Q: The target is a lipocalin family protein from Alistipes sp., with this sequence: MKKLFLILTIASLSFASCSKDEDKDPGNFDYDKELLYGTWRIVECMGITWPYQTTTATFRPDGTYHGQGYFGTGSGTYKLSGSRITCYVDGEKFMWYDVISLSGTTCNLVAYDDSGNIKITCIKQ

The starting minibinder is: MRRRPPESLSDLRERLENMRRRVERLERRRGDPGVERLLAHARDSYEQPKRFFEELEREARAQ

This is the structural model for those sequences.
């Protein structure tokens, strides 16, 4: 009796925790999330060749990311909503992006900070 | 010789200025928990596009 109640309680808590998995799940996205997961390198900014080969961002299914260069060097978290990717460092909103297209190994984005925006093109590594 | 469109350079300059102001705000918060990681992110995010912009201006003058 006690062991069976413990098992049911754990299972019930697991189901309730599924709704809490959204804190690690990056969220709903207009594109296939499997296309997004992985490492992306900037190749163009404002239609001009981006000359730095190490400007990358890695997005993981667990809602974490790692950036270098323009993406910010270090680790953080991200959320997806519609076409938007929002990146956080220690819970503070750092940068966000609107995905214009995500197809195969190419992603076109508009990158935002505060009031400005800049178009970038990234290639999946 | 073609120059970059003024609005594209103006957009990049404005974004660089926003990034610089964020670095300055974070520098005033040094000593707060977790700020060093955020500051490192912001500095790199500013320095690389700043260099890109400077190269574009230099190329435009050399044209």
């Amino acid at each position: 009796m006690k062991k069976l109640f413990l098992i049911l309680t754990i299972a019930s808590l697991s189901f309730a925790s599924c709704s809490k998995d959204e804190d690690k799940d990056p969220g709903n996205f207009d594109y296939d999330k499997e296309l997004l997961y992985g490492t992306w390198r900037i190749v163009e900014c404002m239609g001009i060749t981006w000359p730095y080969q190490t400007t990358t961002a890695t997005f993981r299914p667990d809602g974490t990311y790692h950036g270098q260069g323009y993406f910010g060097t270090g680790s953080g978290t991200y959320k997806l909503s519609g076409s938007r990717i929002t990146c956080y460092v220690d819970g503070e909103k750092f940068m966000w992006y609107d995905v214009i297209s995500l197809s195969g190994t190419t992603c076109n984005l508009v990158a935002y900070d505060d009031s400005g925006n800049i178009k970038i093109t990234c290639i999946k590594q | 010789m073609r120059r970059r469109p003024p609005e594209s350079l103006s957009d990049l300059r404005e974004r660089l200025e926003n990034m610089r102001r964020r670095v300055e705000r974070l520098e005033r918060r040094r000593g707060d928990p977790g700020v060093e990681r955020l500051l490192a992110h912001a500095r790199d995010s500013y320095e690389q596009p700043k260099r890109f912009f400077e190269e574009l201006e230099r190329e435009a003058r050399a044209q």

A: Every structure and binding effect here is a computer prediction, not a measurement.

Q: What does Ser45Lys do in the binder's second helix?

A: It scores below the starting design. Ser45 hydrogen-bonds to the backbone of the target's Tyr70. Lysine loses that bond, instead lying against Tyr70, Phe94 and Met95 and forming a salt bridge with Asp113. A small side chain bonded close to the target's backbone seems to be worth more here than the longer reach.

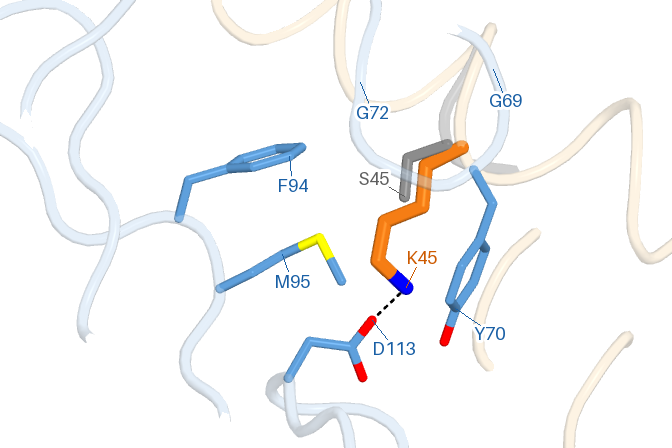
Ser45Lys near the target's Tyr70, Phe94, Met95 and Asp113, with the old side chain gray, the new one orange and target residues blue. In every panel, a dashed line is a polar contact in that particular model; some don't hold up in repeat predictions, and the text doesn't count them.

Q: What about Asn18Arg + Gly34Glu + His41Glu?

A: This mutant is expected to be a much weaker binder, and it has no reliable docked position. Originally, Asn18 hydrogen-bonds to the target's Ser115, Gly34 grazes Asp90, and His41 rests on Gly72, Thr73, Gly74, Val89 and Phe94. Putting acids near Asp90 and on that largely nonpolar patch could be costly, but no edit can be singled out.

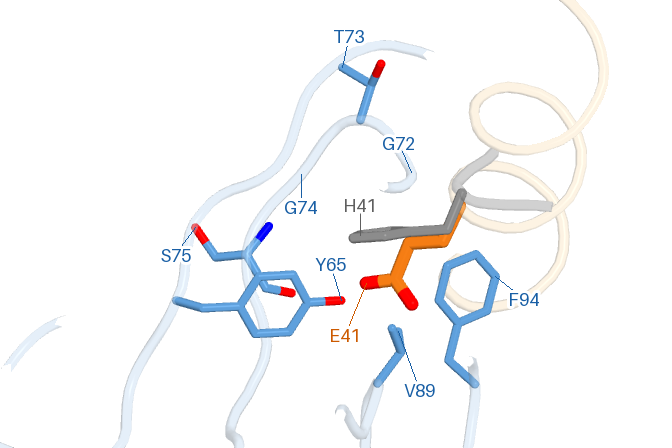
His41Glu, overlaid on the earlier pose, with the target's Gly72, Val89 and Phe94.

Q: How does Arg4Ala + Arg15Val + Gln48Tyr compare?

A: It scores below the starting design. Position 4 makes no lasting contact either way. Arg15 hydrogen-bonds to the target's Tyr70 and the backbone of Ala111 and Gly116, whereas valine only touches Ile118. Tyr48 still lies against the target's Trp50 and Tyr52, but lacks glutamine's bonds to Thr55 and the Tyr70 backbone. Either loss of polar contacts could explain the drop.

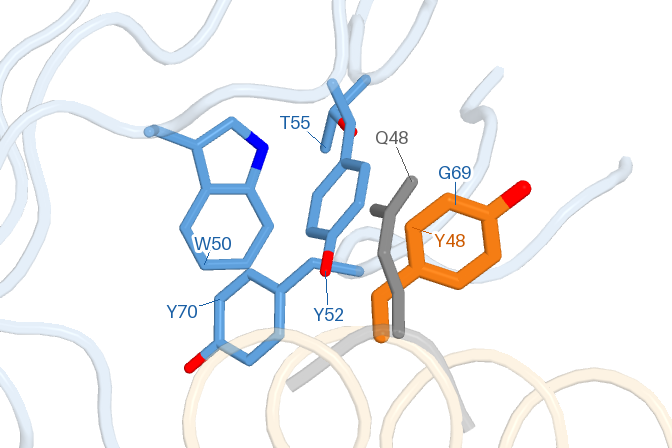
Gln48Tyr among the target's Trp50, Tyr52, Thr55 and Tyr70.

Q: And Met19Glu + Arg22Asn + His41Thr?

A: The mutant scores far below the starting design, with no dependable pose. It replaces Met19, which leans on the target's Tyr70, and Arg22, which pairs with Asp113 and bonds to the Phe94 backbone. Threonine may also be too short to cover the patch under His41, though these effects cannot be separated.

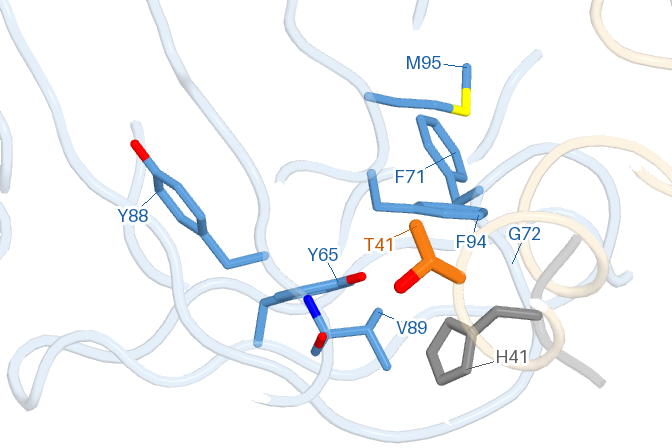
His41Thr, superimposed on the earlier pose, near the target's Gly72, Val89 and Phe94.

Q: What happens with His41Met alone?

A: It is expected to be a stronger binder and becomes the working design. Methionine touches the same target residues as histidine, Gly72 through Gly74, Val89 and Phe94, while the binder's Leu12 picks up Ile118. A flexible, nonpolar chain probably fits this surface more snugly than a polar ring does.

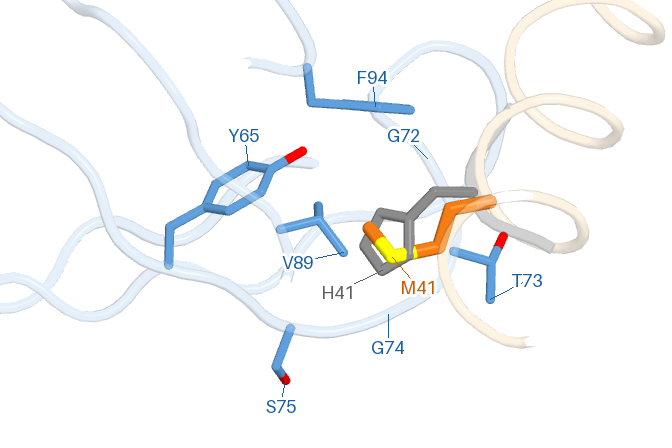
His41Met against the target's Gly72, Thr73, Gly74, Val89 and Phe94.

Q: With Met41 in place, what does Asp11His + Arg15Lys + Asp44Gln do?

A: It scores above the working design, so all three edits carry forward. In the first helix, Asp11 has no steady partner, but histidine reaches the target's Met46 and bonds to the Asn117 backbone. Lys15 keeps arginine's salt bridge to Asp113 and trades the bond to Tyr70 for one to the Gly116 backbone. Gln44 holds Thr73 as aspartate does. Elsewhere, the binder's Arg25 pairs with the target's Asp114, and Leu12 loses its contacts. Better engagement of the Asp113 to Asn117 stretch may account for the gain.

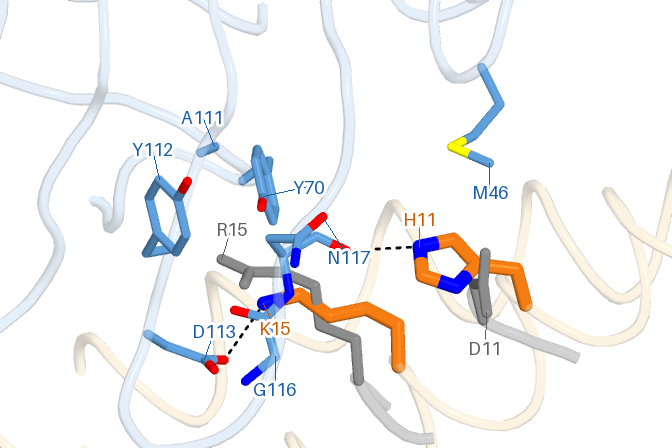
Arg15Lys and Asp11His beside the target's Met46, Asp113, Gly116 and Asn117.

Q: How does Met41Arg + Ser45Ala + Gln48Asp fare?

A: A much weaker binder is expected. It docks differently, and none of the edited positions keeps a stable contact. Met41's packing on the target's Val89 and Phe94 disappears, as do the bonds from Ser45 and Gln48 to the Tyr70 backbone. Together, these residues on one face of the second helix appear to set the pose.

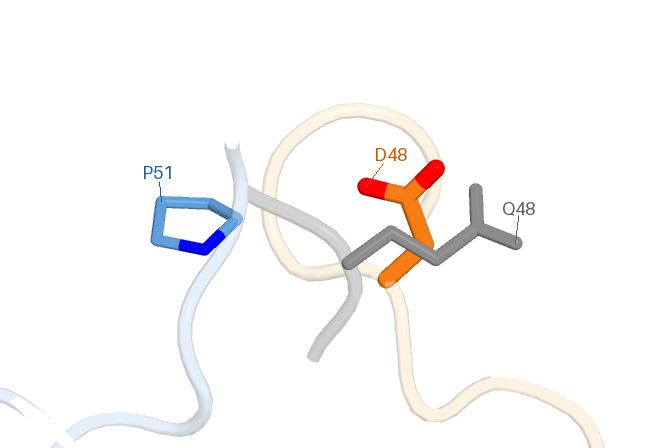
Gln48Asp near the target's Pro51, with the old binder overlaid on the new pose.

Q: What of Arg37Asp + Ala42Leu + Gln48Glu?

A: This scores far below the working design. Arg37 forms a salt bridge with the target's Asp90 and bonds to the Ser75 backbone; aspartate loses both and puts like charges together. Leu42 presses on Phe94, which alanine only brushes, and the binder's Arg22 stops packing there. Glu48 keeps glutamine's contacts but brings a charge among aromatic rings. Repulsion from Asp90 is a plausible cause, though the other edits may contribute.

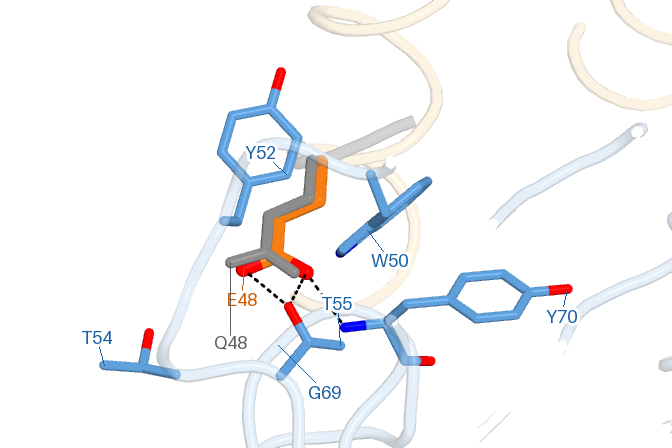
Gln48Glu with the target's Trp50, Tyr52, Thr55 and Tyr70.

Q: And if the edits are Arg29Asp + Met41Leu + Phe52Met?

A: The mutant is expected to bind much more weakly, and its placement is uncertain. Arg29's salt bridge partner, the target's Glu92, could repel aspartate. Branched leucine may fit differently from Met41, and Met52 lacks the ring that sits on the target's Cys45, Ile48, Trp50 and Pro51. Keeping positions 41 and 52 nonpolar is not enough in this combination.

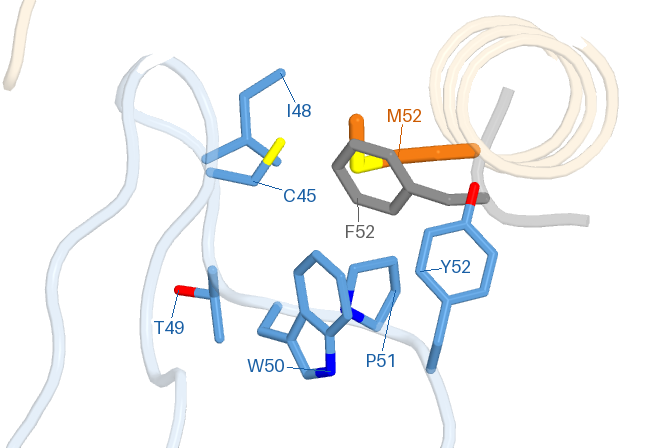
Phe52Met near the target's Cys45, Ile48, Trp50 and Pro51.

Q: Where does Arg29Glu + Pro49Ile + Glu55Tyr land?

A: It scores about level with the working design, which stays. Glu29 gives up the salt bridge to the target's Glu92, Ile49 touches Trp50 and Tyr70 as proline does, and Tyr55 adds contact with Pro51. Either that salt bridge matters little or the other edits offset its loss.

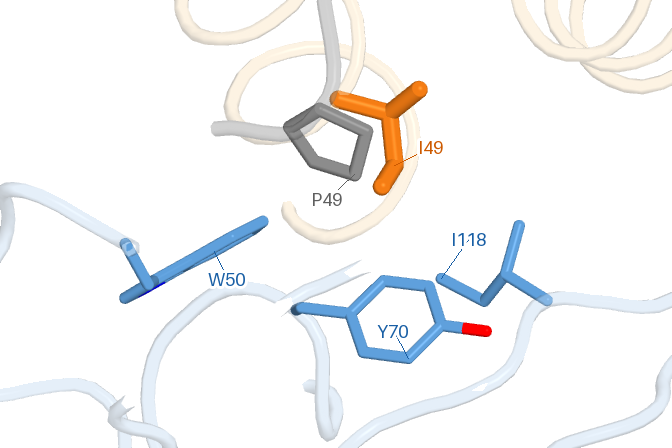
Pro49Ile beside the target's Trp50, Tyr70 and Ile118.

Q: What about Asn18Ser + Arg51Ile + Phe52Ile?

A: Predicted binding is essentially unchanged, and the edits are not kept. Ser18 retains a bond to the target's Ser115 and adds bonds to Asp113 and Gly116. Ile51 only skims the target's Tyr52, on which arginine rests. Ile52 stays on Trp50 and Pro51 but loses Cys45 and Ile48. Polar gains may balance lost packing.

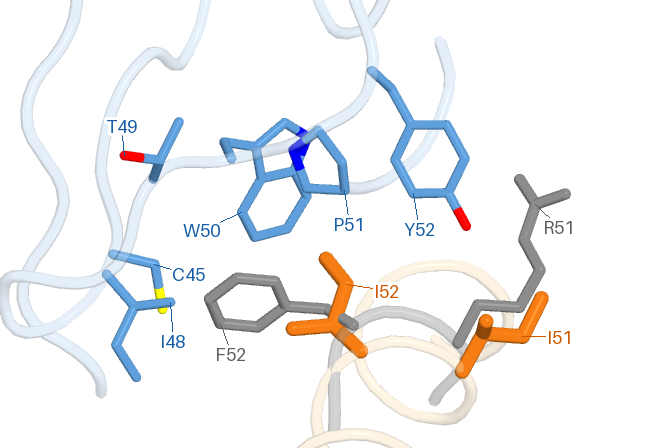
Phe52Ile and Arg51Ile with the target's Ile48, Trp50, Pro51 and Tyr52.

Q: What comes of Arg4Leu + Gln44Ser + Pro49Leu?

A: This mutant scores above the working design and replaces it. In the binder's N-terminal loop, Leu4 settles on the target's Met46 and Ile48, where arginine has no steady hold. Ser44 keeps the bond to Thr73 and adds bonds to the Gly69 and Thr73 backbone, while the binder's Ser45 gains a backbone bond to Gly69. Leu49 keeps proline's contacts with Trp50 and Tyr70 and also reaches Ile118. The small serine may let the helix sit closer while the leucines cover nonpolar surface, but the credit cannot be divided.

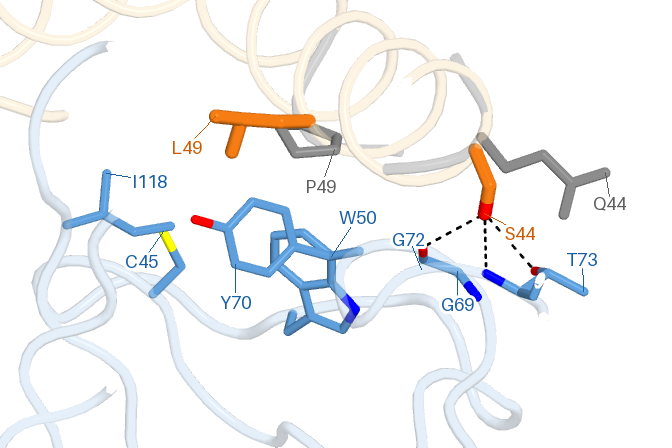
Gln44Ser and Pro49Leu with the target's Trp50, Gly69, Tyr70, Thr73 and Ile118.

Q: On that background, what does Phe52Tyr do?

A: It scores about the same, so Phe52 stays. The binder's new tyrosine remains on the target's Cys45, Trp50 and Pro51 and adds hydrogen bonds to the backbone of Cys45 and Ile48. Those bonds may only repay the cost of taking the hydroxyl out of water.

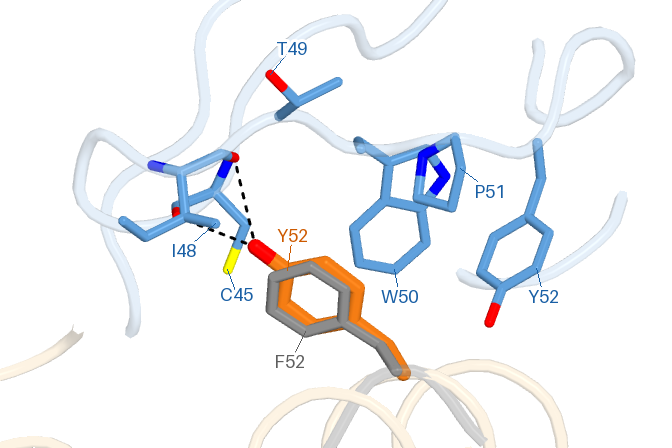
Phe52Tyr against the target's Cys45, Ile48, Trp50 and Pro51.

Q: And His11Arg?

A: Neither a stronger nor a weaker binder is expected, and His11 remains. Arginine loses the bond to the backbone of the target's Asn117 and finds no lasting substitute, while the binder's Leu12 leaves Met46. That bond seems dispensable in this design.

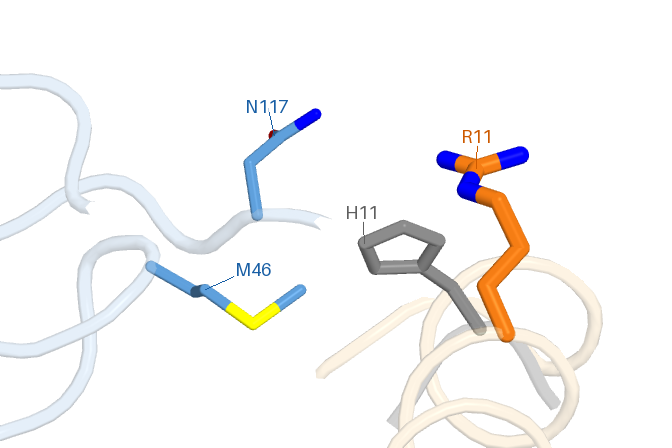
His11Arg near the target's Met46 and Asn117.

Q: What does Pro5Ile do in the N-terminal loop?

A: It scores on a par with the working design and is set aside. Neither residue holds on to the target. The binder's Leu4 and Leu12 lose the target's Met46 while Leu56 gains Ile48, suggesting that contacts along this edge can shift at little cost.

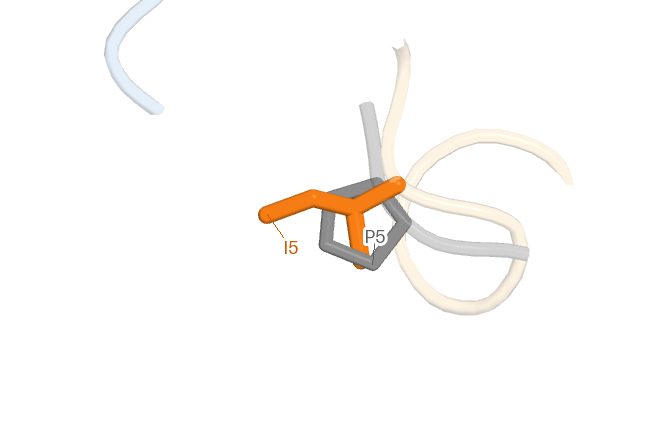
Pro5Ile, with no target residue close enough to be drawn.

Q: How does Asp32Glu + Arg51Ala + Phe52Tyr turn out?

A: The prediction hardly moves, so the working design stands. Position 32, between the helices, makes no steady contact with either side chain. The binder's Tyr52 again bonds to the target's Cys45 and Ile48 backbone, and Ala51 gives up most of arginine's contact with the target's Tyr52. Since Phe52Tyr alone is neutral, Arg51 probably contributes little.

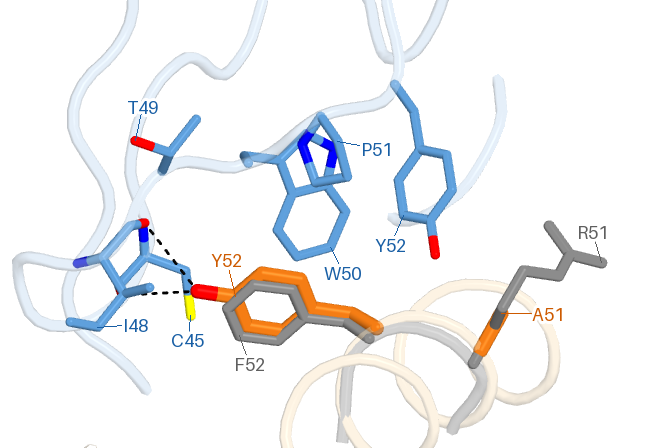
Phe52Tyr and Arg51Ala beside the target's Cys45, Ile48 and Tyr52.

Q: And Arg51Ala + Phe52Tyr + Glu55Tyr?

A: It scores much like the working design and is not adopted. Ala51 swaps side-chain packing for a backbone bond to the target's Tyr52. The binder's Tyr52 bonds to the backbone of Cys45, Ile48 and Thr49, and Tyr55 reaches Pro51, unlike glutamate. The contacts do not explain why these additions bring no gain.

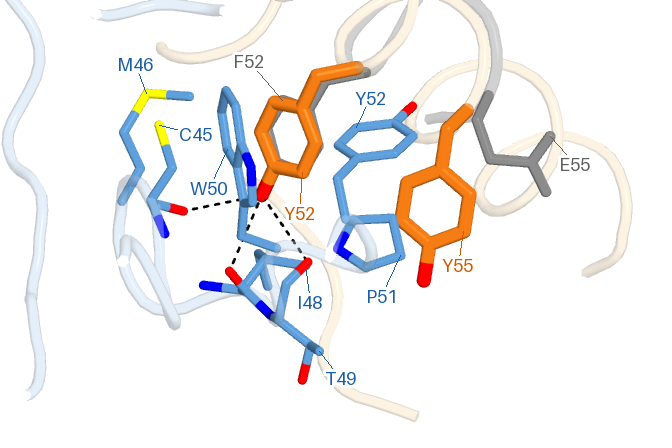
Phe52Tyr and Glu55Tyr with the target's Cys45, Ile48, Thr49 and Pro51.

Q: What happens with Leu4His + Arg22Trp + Met41Thr?

A: This is expected to be a far weaker binder. The pose shifts, and none of the new side chains finds a stable partner. Gone are Leu4's hold on the target's Met46 and Ile48, Arg22's on Phe94, and Met41's on Tyr65, Val89 and Phe94. The binder's Leu38, Ser44 and Ser45 lose contacts too, consistent with the second helix losing an anchor, although Met41Thr is not tested alone.

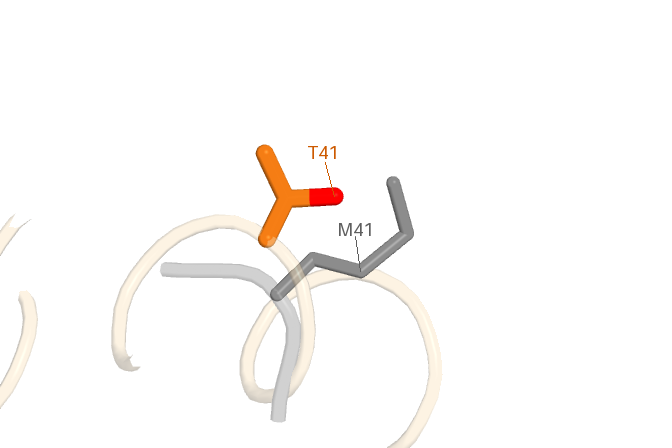
Met41Thr, with the old binder overlaid on the new pose and no target residue near enough to be drawn.

Q: What does Glu55Tyr do by itself?

A: It scores roughly even with the working design, so Glu55 stays. Neither side chain touches the target steadily here. Tyrosine reaches the target's Pro51 only in the combined mutants, so that contact looks marginal.

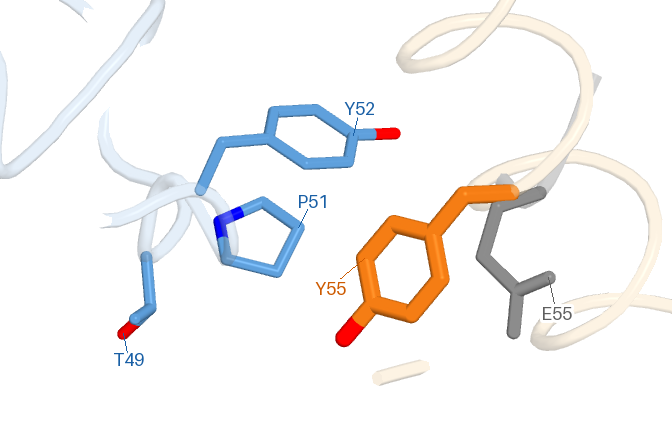
Glu55Tyr near the target's Thr49, Pro51 and Tyr52.

Q: Which design is best overall?

A: The working design, which differs from the start by Arg4Leu + Asp11His + Arg15Lys + His41Met + Asp44Ser + Pro49Leu. It scores far above the start and has a confidently predicted interface. Its sequence is: MRRLPPESLSHLREKLENMRRRVERLERRRGDPGVERLLAMARSSYEQLKRFFEELEREARAQ

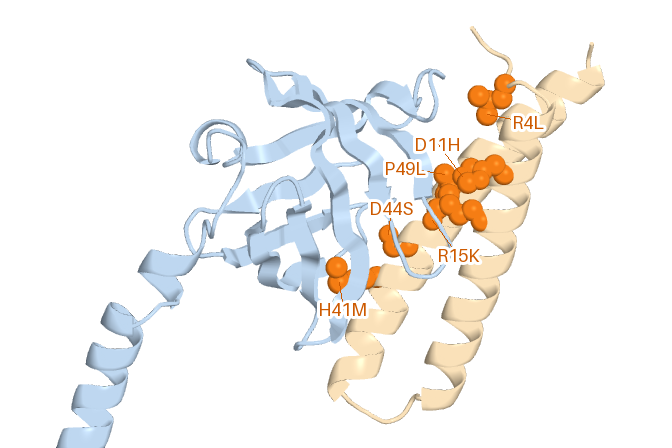
The final complex, with the target pale blue, the binder pale orange and side chains that differ from the start as orange spheres.

Q: What does this target want from a binder?

A: The predictions favor a second helix that lies close along the target's Gly69 to Gly74 stretch. Methionine at binder position 41, the only edit to help when tested alone, joins Leu38 in covering the target's Val89 and Phe94. Small serines at 44 and 45 and glutamine at 48 supply hydrogen bonds to the target's backbone. Nonpolar residues at 49 and 52 meet the surface around the target's Trp50, with tyrosine serving as well as phenylalanine at 52, and Leu4 covers the target's Met46 and Ile48.

Positive side chains appear to suit binder positions 15 and 37, opposite the target's Asp113 and Asp90, and Arg22 is worth keeping beside the target's Phe94. Binder positions 5, 11, 32, 51 and 55 tolerate the changes tried.

The predictions argue against lysine at 45. Less certainly, because these edits come in combinations, they disfavor acids at 37 or 48, replacing Met41 with a charged, short or branched residue, and stripping away the hydrogen bonds at 15 and 48.